# A helical minibinder against a bacterial nucleotidyltransferase

The target is a bacterial nucleotidyltransferase, or possibly one domain of it.

Target sequence: MFIEDRPRNWKIRIQDILKCIARIQEYTSGLSLDDFQKDTLRIDAVIRNLEIIGEAASHIPIEIQQKYPDLAWFEMRGMRNIMAHEYFGVSISIIWQTIKRDLAPLAEGMNEILRQEK

The site lies between target residues P69 and R101. Its helices present nonpolar side chains such as F74, I82, V90 and I94 alongside polar ones such as E75, N81, Q97 and R101. Its loops carry D70, A84, E86 and Y87, among others.

The binder has 88 residues and two helices. Starting sequence: NARRVRRMLRKAIRVFRRDLVLIVQLAEAILEAIRRLEEARRRGASRGEVRERRRHVVIVLQMLGALVEIVLHSFGRNLRIVARAAAQ

Backbone model:
């Protein structure tokens, strides 16, 4: 008998998503949009974490995504395509809206998945 | 139920309207990129500058396509949520 329990890689990906959300929220806590758009290093850090979120989401099994269809899976995977930061004004506005609108509901969804899929 | 459904729909429309503003802003950025490319060509700019300005037009067009896809998918998802609430 060769029973070998592989770690559930997709739960690790969900934990990665949660870590990135927490970092973005920490990096942007207490800032205005005006403050954010002047801080190139912080913008780059936020963009990097959004890219990690998108990559991690692409490794979550479709069966799990289908159990939680109200979560923004497609949008998570697609954010990289619109974060070309050489076009600052539009990309920064999109990133800021993502931070203000989408990250908290996403974190709630990720935690719910971890609770239910034990 | 009808009151909750109306509130959900108003929120979905509000989000979509805000997203449309971003699409328009990006579309305006494309028009400006095209104008700058045409200006560079008229003044006889180097082949390197013309190539780079053309590249910028392509990149912003690709960004617009991606943004539209994300916005439409997000609105559709929100409308499905509203429709489920209305069916109860």
């Amino acid at each position: 008998m060769f029973i070998e329990d592989r770690p559930r890689n997709w739960k690790i990906r969900i934990q990665d998503i949660l870590k990135c959300i927490a970092r973005i929220q920490e990096y942007t806590s207490g800032l205005s949009l005006d403050d954010f758009q002047k801080d190139t290093l912080r913008i780059d850090a936020v963009i990097r974490n959004l890219e990690i979120i998108g990559e991690a989401a692409s490794h979550i099994p479709i069966e799990i995504q289908q159990k939680y269809p109200d979560l923004a899976w497609f949008e998570m995977r697609g954010m990289r395509n619109i974060m070309a930061h050489e076009y600052f004004g539009v990309s920064i506005s999109i990133i800021w809206q993502t931070i203000k609108r989408d990250l908290a509901p996403l974190a709630e969804g990720m935690n719910e998945i971890l609770r239910q899929e034990k | 139920n009808a009151r909750r459904v109306r509130r959900m729909l108003r929120k979905a429309i509000r989000v979509f309207r805000r997203d449309l503003v971003l699409i328009v802003q990006l579309a305006e950025a494309i028009l400006e990129a095209i104008r700058r490319l045409e200006e560079a060509r008229r003044r006889g700019a180097s082949r390197g500058e013309v190539r780079e300005r053309r590249r910028h037009v392509v990149i912003v067009l690709q960004m617009l396509g991606a943004l539209v896809e994300i916005v439409l998918h997000s609105f559709g998802r929100n409308l499905r949520i509203v429709a489920r609430a209305a069916a109860q």

All structures and binding outcomes here are computed, and none is measured. Each mutant is compared with the parent, meaning the best design so far.

## Helix 2 and the middle of helix 1

R84->V replaces an arginine near the end of binder helix 2. Its contacts are unknown, because the starting design cannot be placed reliably on the target. In predicted binding, the advantage goes to the parent. The mutant cannot be placed either, so contacts offer no explanation, and R84 stays.

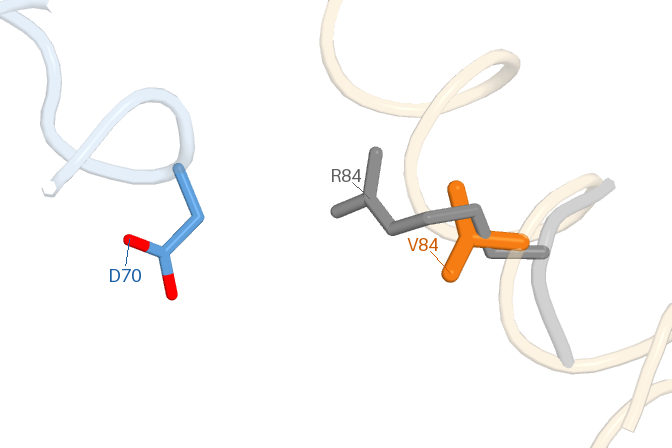
Binder R84->V with target D70, showing the old side chain in gray, the new one in orange and target residues in blue. Each close-up shows one of several predicted models, with close polar atoms joined by dashes; only those that persist from model to model count as bonds in the text.

I59->A shortens a helix 2 side chain whose partners are likewise undefined. Mutant and parent are predicted to be about equivalent. The alanine only grazes target Y87, and the extra bulk of isoleucine seems to matter little in this background. The parent is kept.

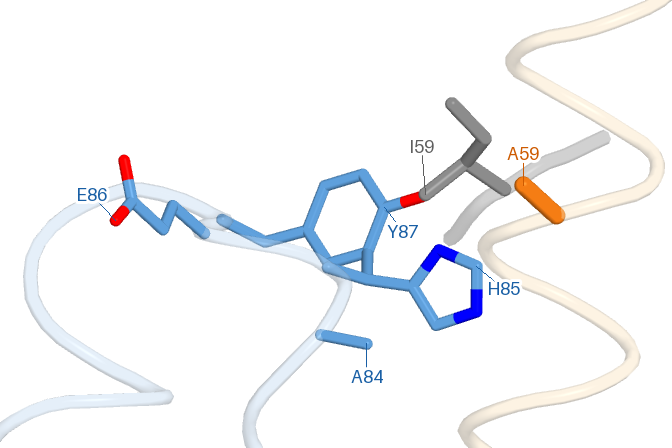
Binder I59->A with target A84, H85, E86 and Y87.

Q25->A removes a polar side chain from helix 1, again with no known contacts. The mutant's modelled grip on the target is tighter than before. A25 makes only glancing contact with target V90, so the benefit may come from alanine's preference for helices, or from clearing a long polar group away from a nonpolar surface. This mutant becomes the parent.

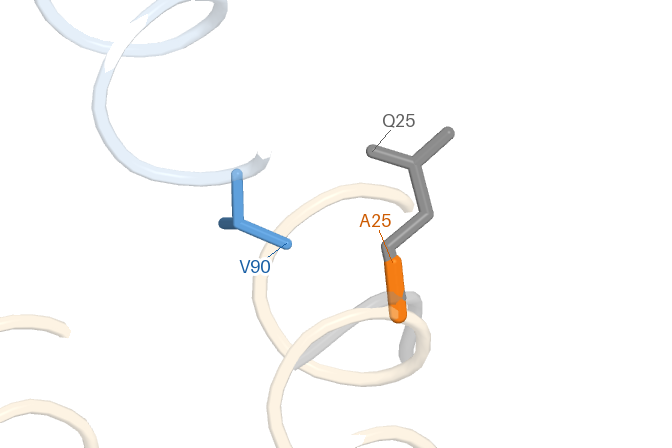
Binder Q25->A with target V90.

## Around the target's Y87 and D70 loops

V60->I enlarges a helix 2 valine that rests against target Y87. No net effect on binding is predicted. The isoleucine finds no lasting partner on the target, which suggests that extra bulk here has nothing useful to fill. It is not carried forward.

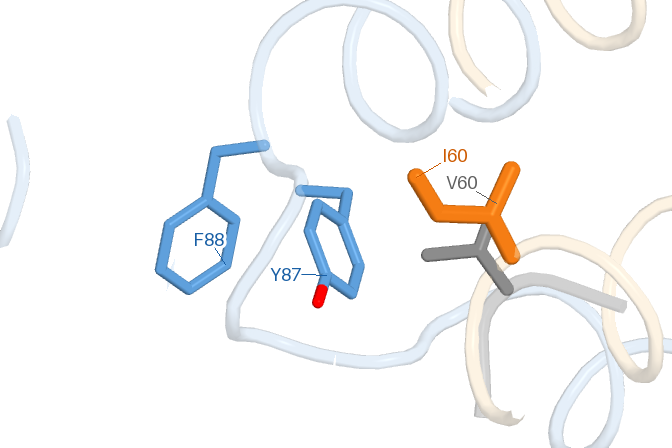
Binder V60->I with target Y87 and F88.

M63->I replaces a helix 2 methionine lying against target I82 and A84. The prediction is that this is probably a worse binder, and M63 stays. The mutant has no dependable placement on the target. Isoleucine is also nonpolar, but it branches next to the backbone and may lack the reach and flexibility that this spot needs.

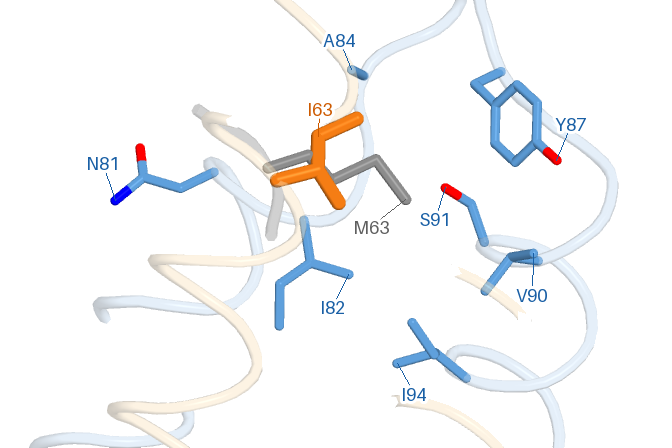
Binder M63->I with target N81, I82, A84, Y87, V90, S91 and I94.

R84->Y replaces the arginine near the end of helix 2, which in the present parent forms a salt bridge with target D70. The parent holds a large predicted advantage and is kept. How the mutant would sit is uncertain. Neither tyrosine nor valine supplies a positive charge for the aspartate, a plausible reason why both fall behind.

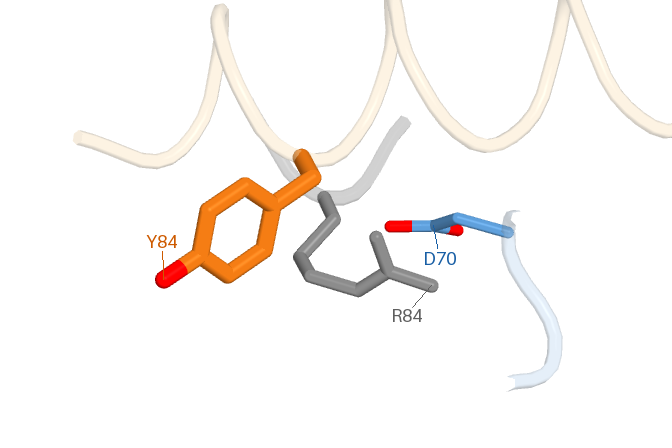
Binder R84->Y with target D70.

A33->T adds a small polar branch to a helix 1 residue with no persistent target contact. Computed binding is roughly equivalent. The threonine does not engage the target either, which probably explains the indifference, and A33 stays.

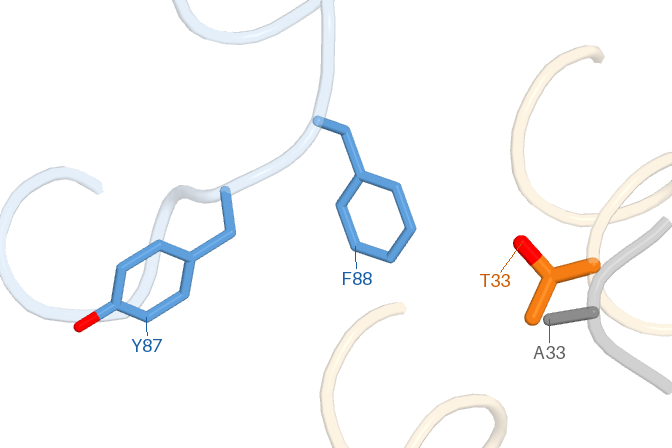
Binder A33->T with target Y87 and F88.

## Helix 1 opposite target Q97 and R101

R18->E reverses the charge of a helix 1 residue that just brushes target Q97. The predicted grip is far tighter than before. E18 forms a salt bridge with target R101, so an attraction likely takes the place of a repulsion between arginines.

Other contacts shift too. Binder V15 gains a backbone hydrogen bond to target R101, binder D19 hydrogen-bonds to target Q97, and binder A25 settles against target V90. On helix 2, H56 and V60 leave target Y87, and M63 leaves target I82. The new parent carries Q25->A and R18->E.

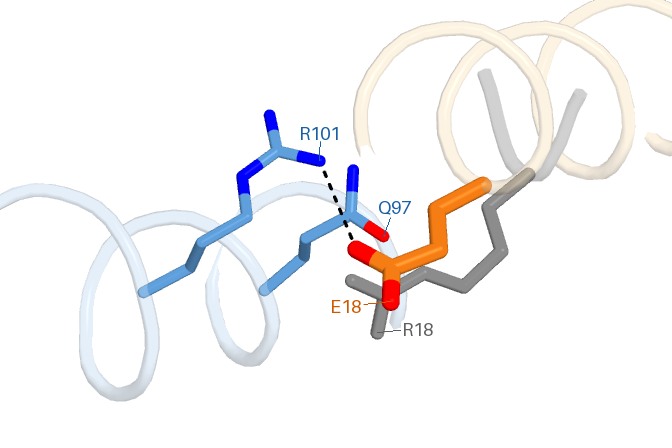
Binder R18->E with target Q97 and R101.

V15->W puts a large aromatic ring on helix 1, where the valine touches target R101 and makes the backbone hydrogen bond to it. The modelled consequence for binding is no net change. W15 still lies against R101, but without that bond. Contacts appear between binder M63, L67 and H73 and target I82, I94 and E75, respectively, while binder D19, A25 and R77 lose theirs with target Q97, V90 and L71. Gains and losses appear to cancel, and V15 stays.

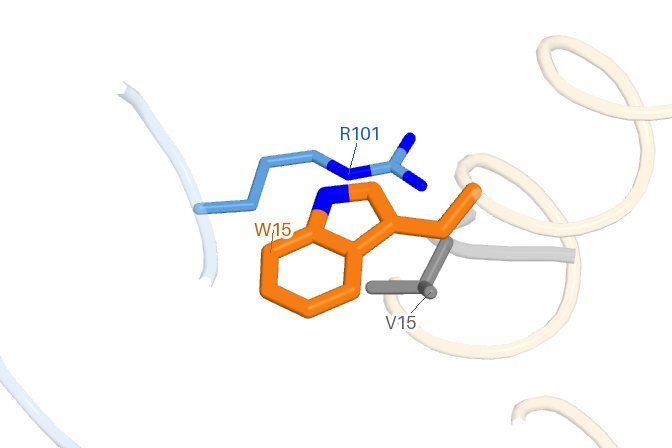
Binder V15->W with target R101.

## Helix 2 across target N81 to F88

L67->I moves the branch point of a helix 2 leucine that sits against target I82. By prediction, this is probably a much worse binder, so L67 stays. The isoleucine touches both I82 and I94 of the target, yet binder V15 loses its hydrogen bond to target R101, and binder A25 and V60 part from target V90 and F88. Branching near the backbone may alter how both helices sit, at a cost that the added local contact does not repay.

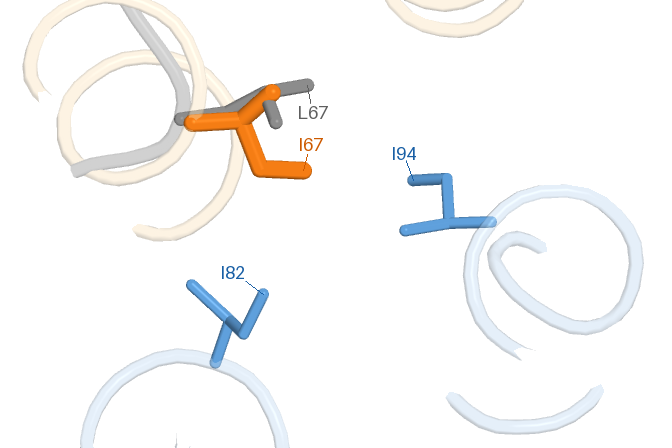
Binder L67->I with target I82 and I94.

A66->F enlarges a helix 2 alanine that lies against target N81. The computed advantage is with the parent, which is kept. The ring finds no partner beyond N81. Binder A29, H56 and V60 now meet target Y87, while H56 and V60 leave target F88 and binder A25 leaves target V90. A bulky group at this close approach may push the binder into a less favorable seat.

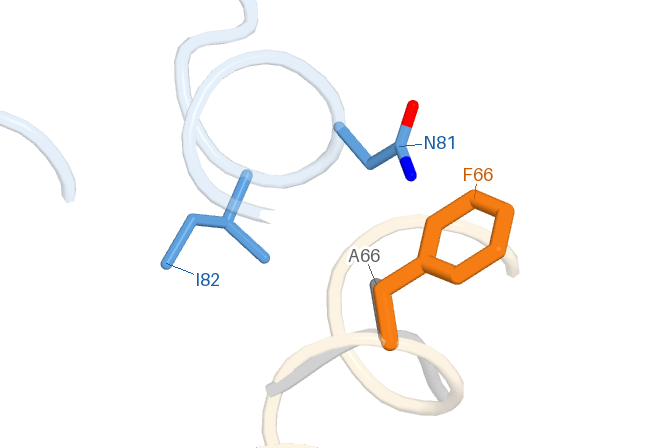
Binder A66->F with target N81 and I82.

V60->G removes the helix 2 side chain that now rests on target F88. The mutant is expected to grip the target far more tightly. Glycine itself hardly reaches target Y87, but L26, A29 and I30 of binder helix 1 all close against that ring. Binder V15 gives up its hydrogen bond to target R101, and binder L22 and A25 lose contact with target Q97 and V90.

Glycine usually destabilizes a helix, but here it probably makes room for the tyrosine that neither valine nor isoleucine allows. V60->G joins Q25->A and R18->E in the parent.

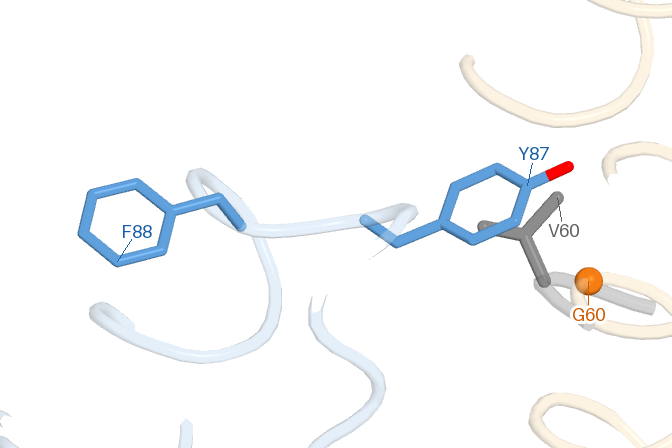
Binder V60->G with target Y87 and F88.

M63->K introduces a charge where the helix 2 methionine now touches target I82, A84 and Y87. Severe impairment of binding is predicted, and M63 stays. No reliable bound arrangement emerges. Lysine is long and flexible like methionine, but burying its charge among these residues is likely costly. Together with the isoleucine mutant, this suggests that both shape and nonpolar character matter.

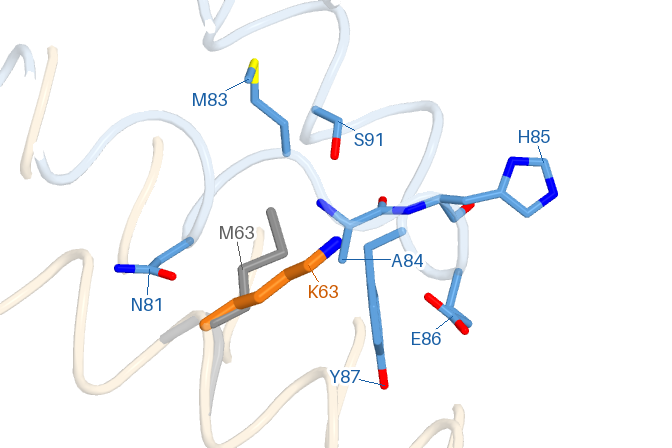
Binder M63->K laid onto the parent's pose, with target N81, M83, A84, H85, E86, Y87 and S91.

## Contacts with target E86, Y87 and V90

R55->Q neutralizes a helix 2 arginine that forms a salt bridge with target E86. The prediction points to a probably neutral change. Q55 keeps no regular contact with the target, so the bridge seems to add little, perhaps because water competes well for these charges. The parent is kept.

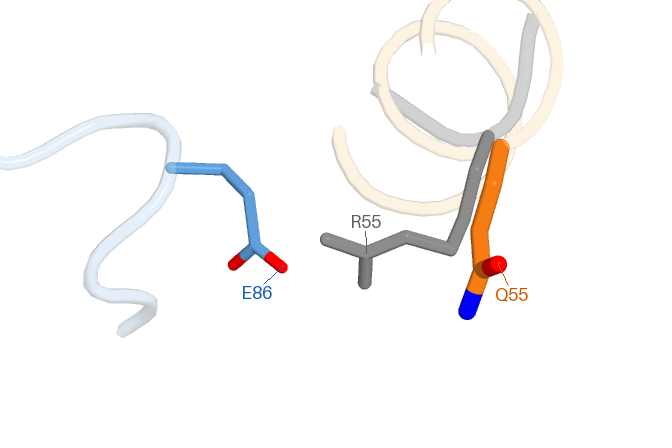
Binder R55->Q with target E86.

H56->Q replaces a helix 2 histidine that leans on target E86 and makes a backbone hydrogen bond to target Y87. Predicted binding is essentially a tie. Glutamine preserves both interactions, which suggests that neither requires the histidine ring. H56 stays.

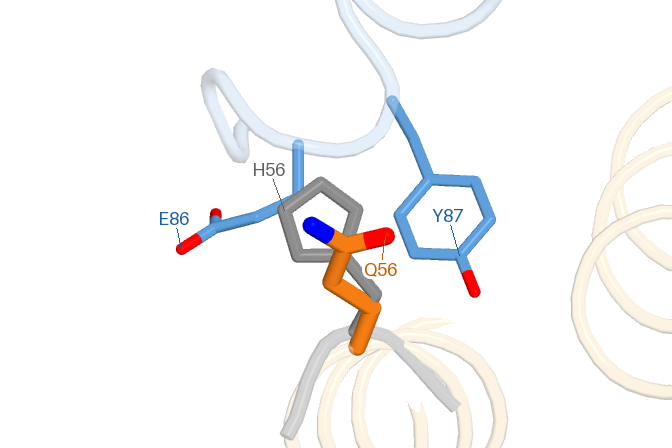
Binder H56->Q with target E86 and Y87.

L26->F enlarges a helix 1 leucine nestled against target Y87 and V90. Modelled binding is weaker, and L26 stays. The phenylalanine keeps both partners and also reaches target I94. Binder L22 regains target Q97, and binder H56 adds a hydrogen bond to the backbone of target E86 and contact with target Y87. These gains do not explain the result, though the rigid ring may fit less comfortably than leucine.

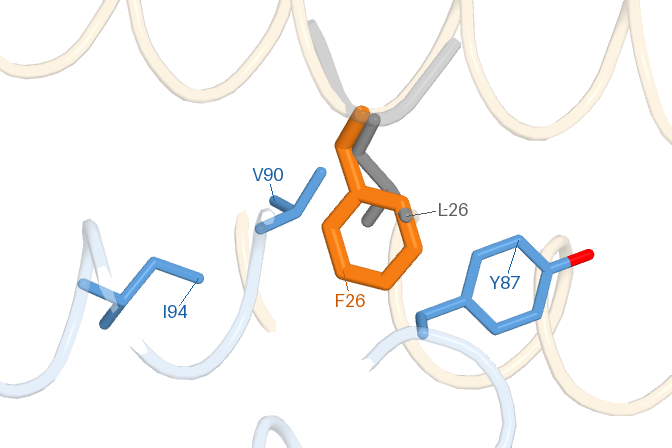
Binder L26->F with target Y87, V90 and I94.

## Helix 2 beside target F74

H73->R replaces a helix 2 histidine that rests on target F74. The predicted grip is about as tight as before. Arginine lies against the same ring and gains no salt bridge with the neighboring target E75, so it seems to do the same job. The parent is kept.

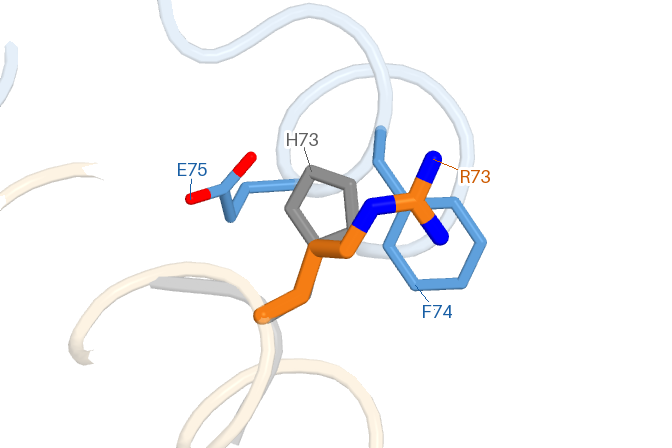
Binder H73->R with target F74 and E75.

## The whole interface

The best design carries R18->E, Q25->A and V60->G. It is predicted to bind far better than the starting design, and its interface is modelled with confidence.

Best sequence: NARRVRRMLRKAIRVFREDLVLIVALAEAILEAIRRLEEARRRGASRGEVRERRRHVVIGLQMLGALVEIVLHSFGRNLRIVARAAAQ

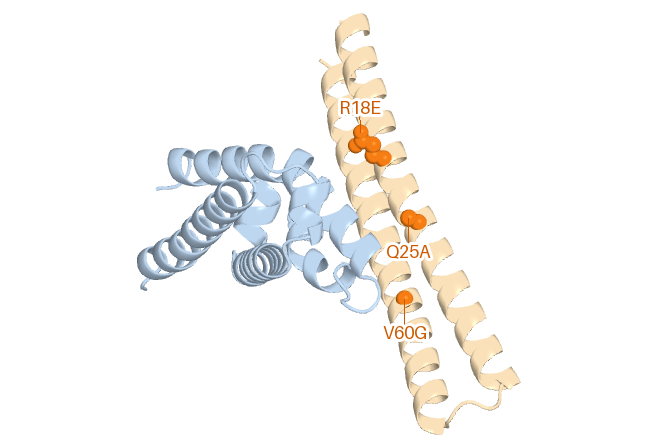
The whole final complex, with the target in pale blue, the binder in pale orange and the side chains that differ from the start as orange spheres.

The predictions favor a nonpolar center fitted around target Y87 and I82. Binder L26, A29, I30, I59 and M63 surround the tyrosine, with glycine at 60 apparently leaving it room, while binder M63, L67 and I70 cover target I82. Among the residues compared, the preferred ones are methionine at binder position 63, leucine at 26 and 67, and alanine at 25 and 66.

At the ends of the site, the predictions favor complementary charges. Acidic binder E18 and D19 face target R101, and basic binder R77 and R84 pair with target E75 and D70, although only positions 18 and 84 are probed by replacement. Binder positions 15, 33, 55, 56, 59 and 73 each tolerate the one replacement tried, so a visible contact, even a salt bridge, need not be an important one.

The predictions argue against a positive charge at binder position 18, loss of the arginine at 84, isoleucine at 63 or 67, lysine at 63, and phenylalanine at 26 or 66. They favor matching the target's charges and leaving space for its side chains over adding bulk.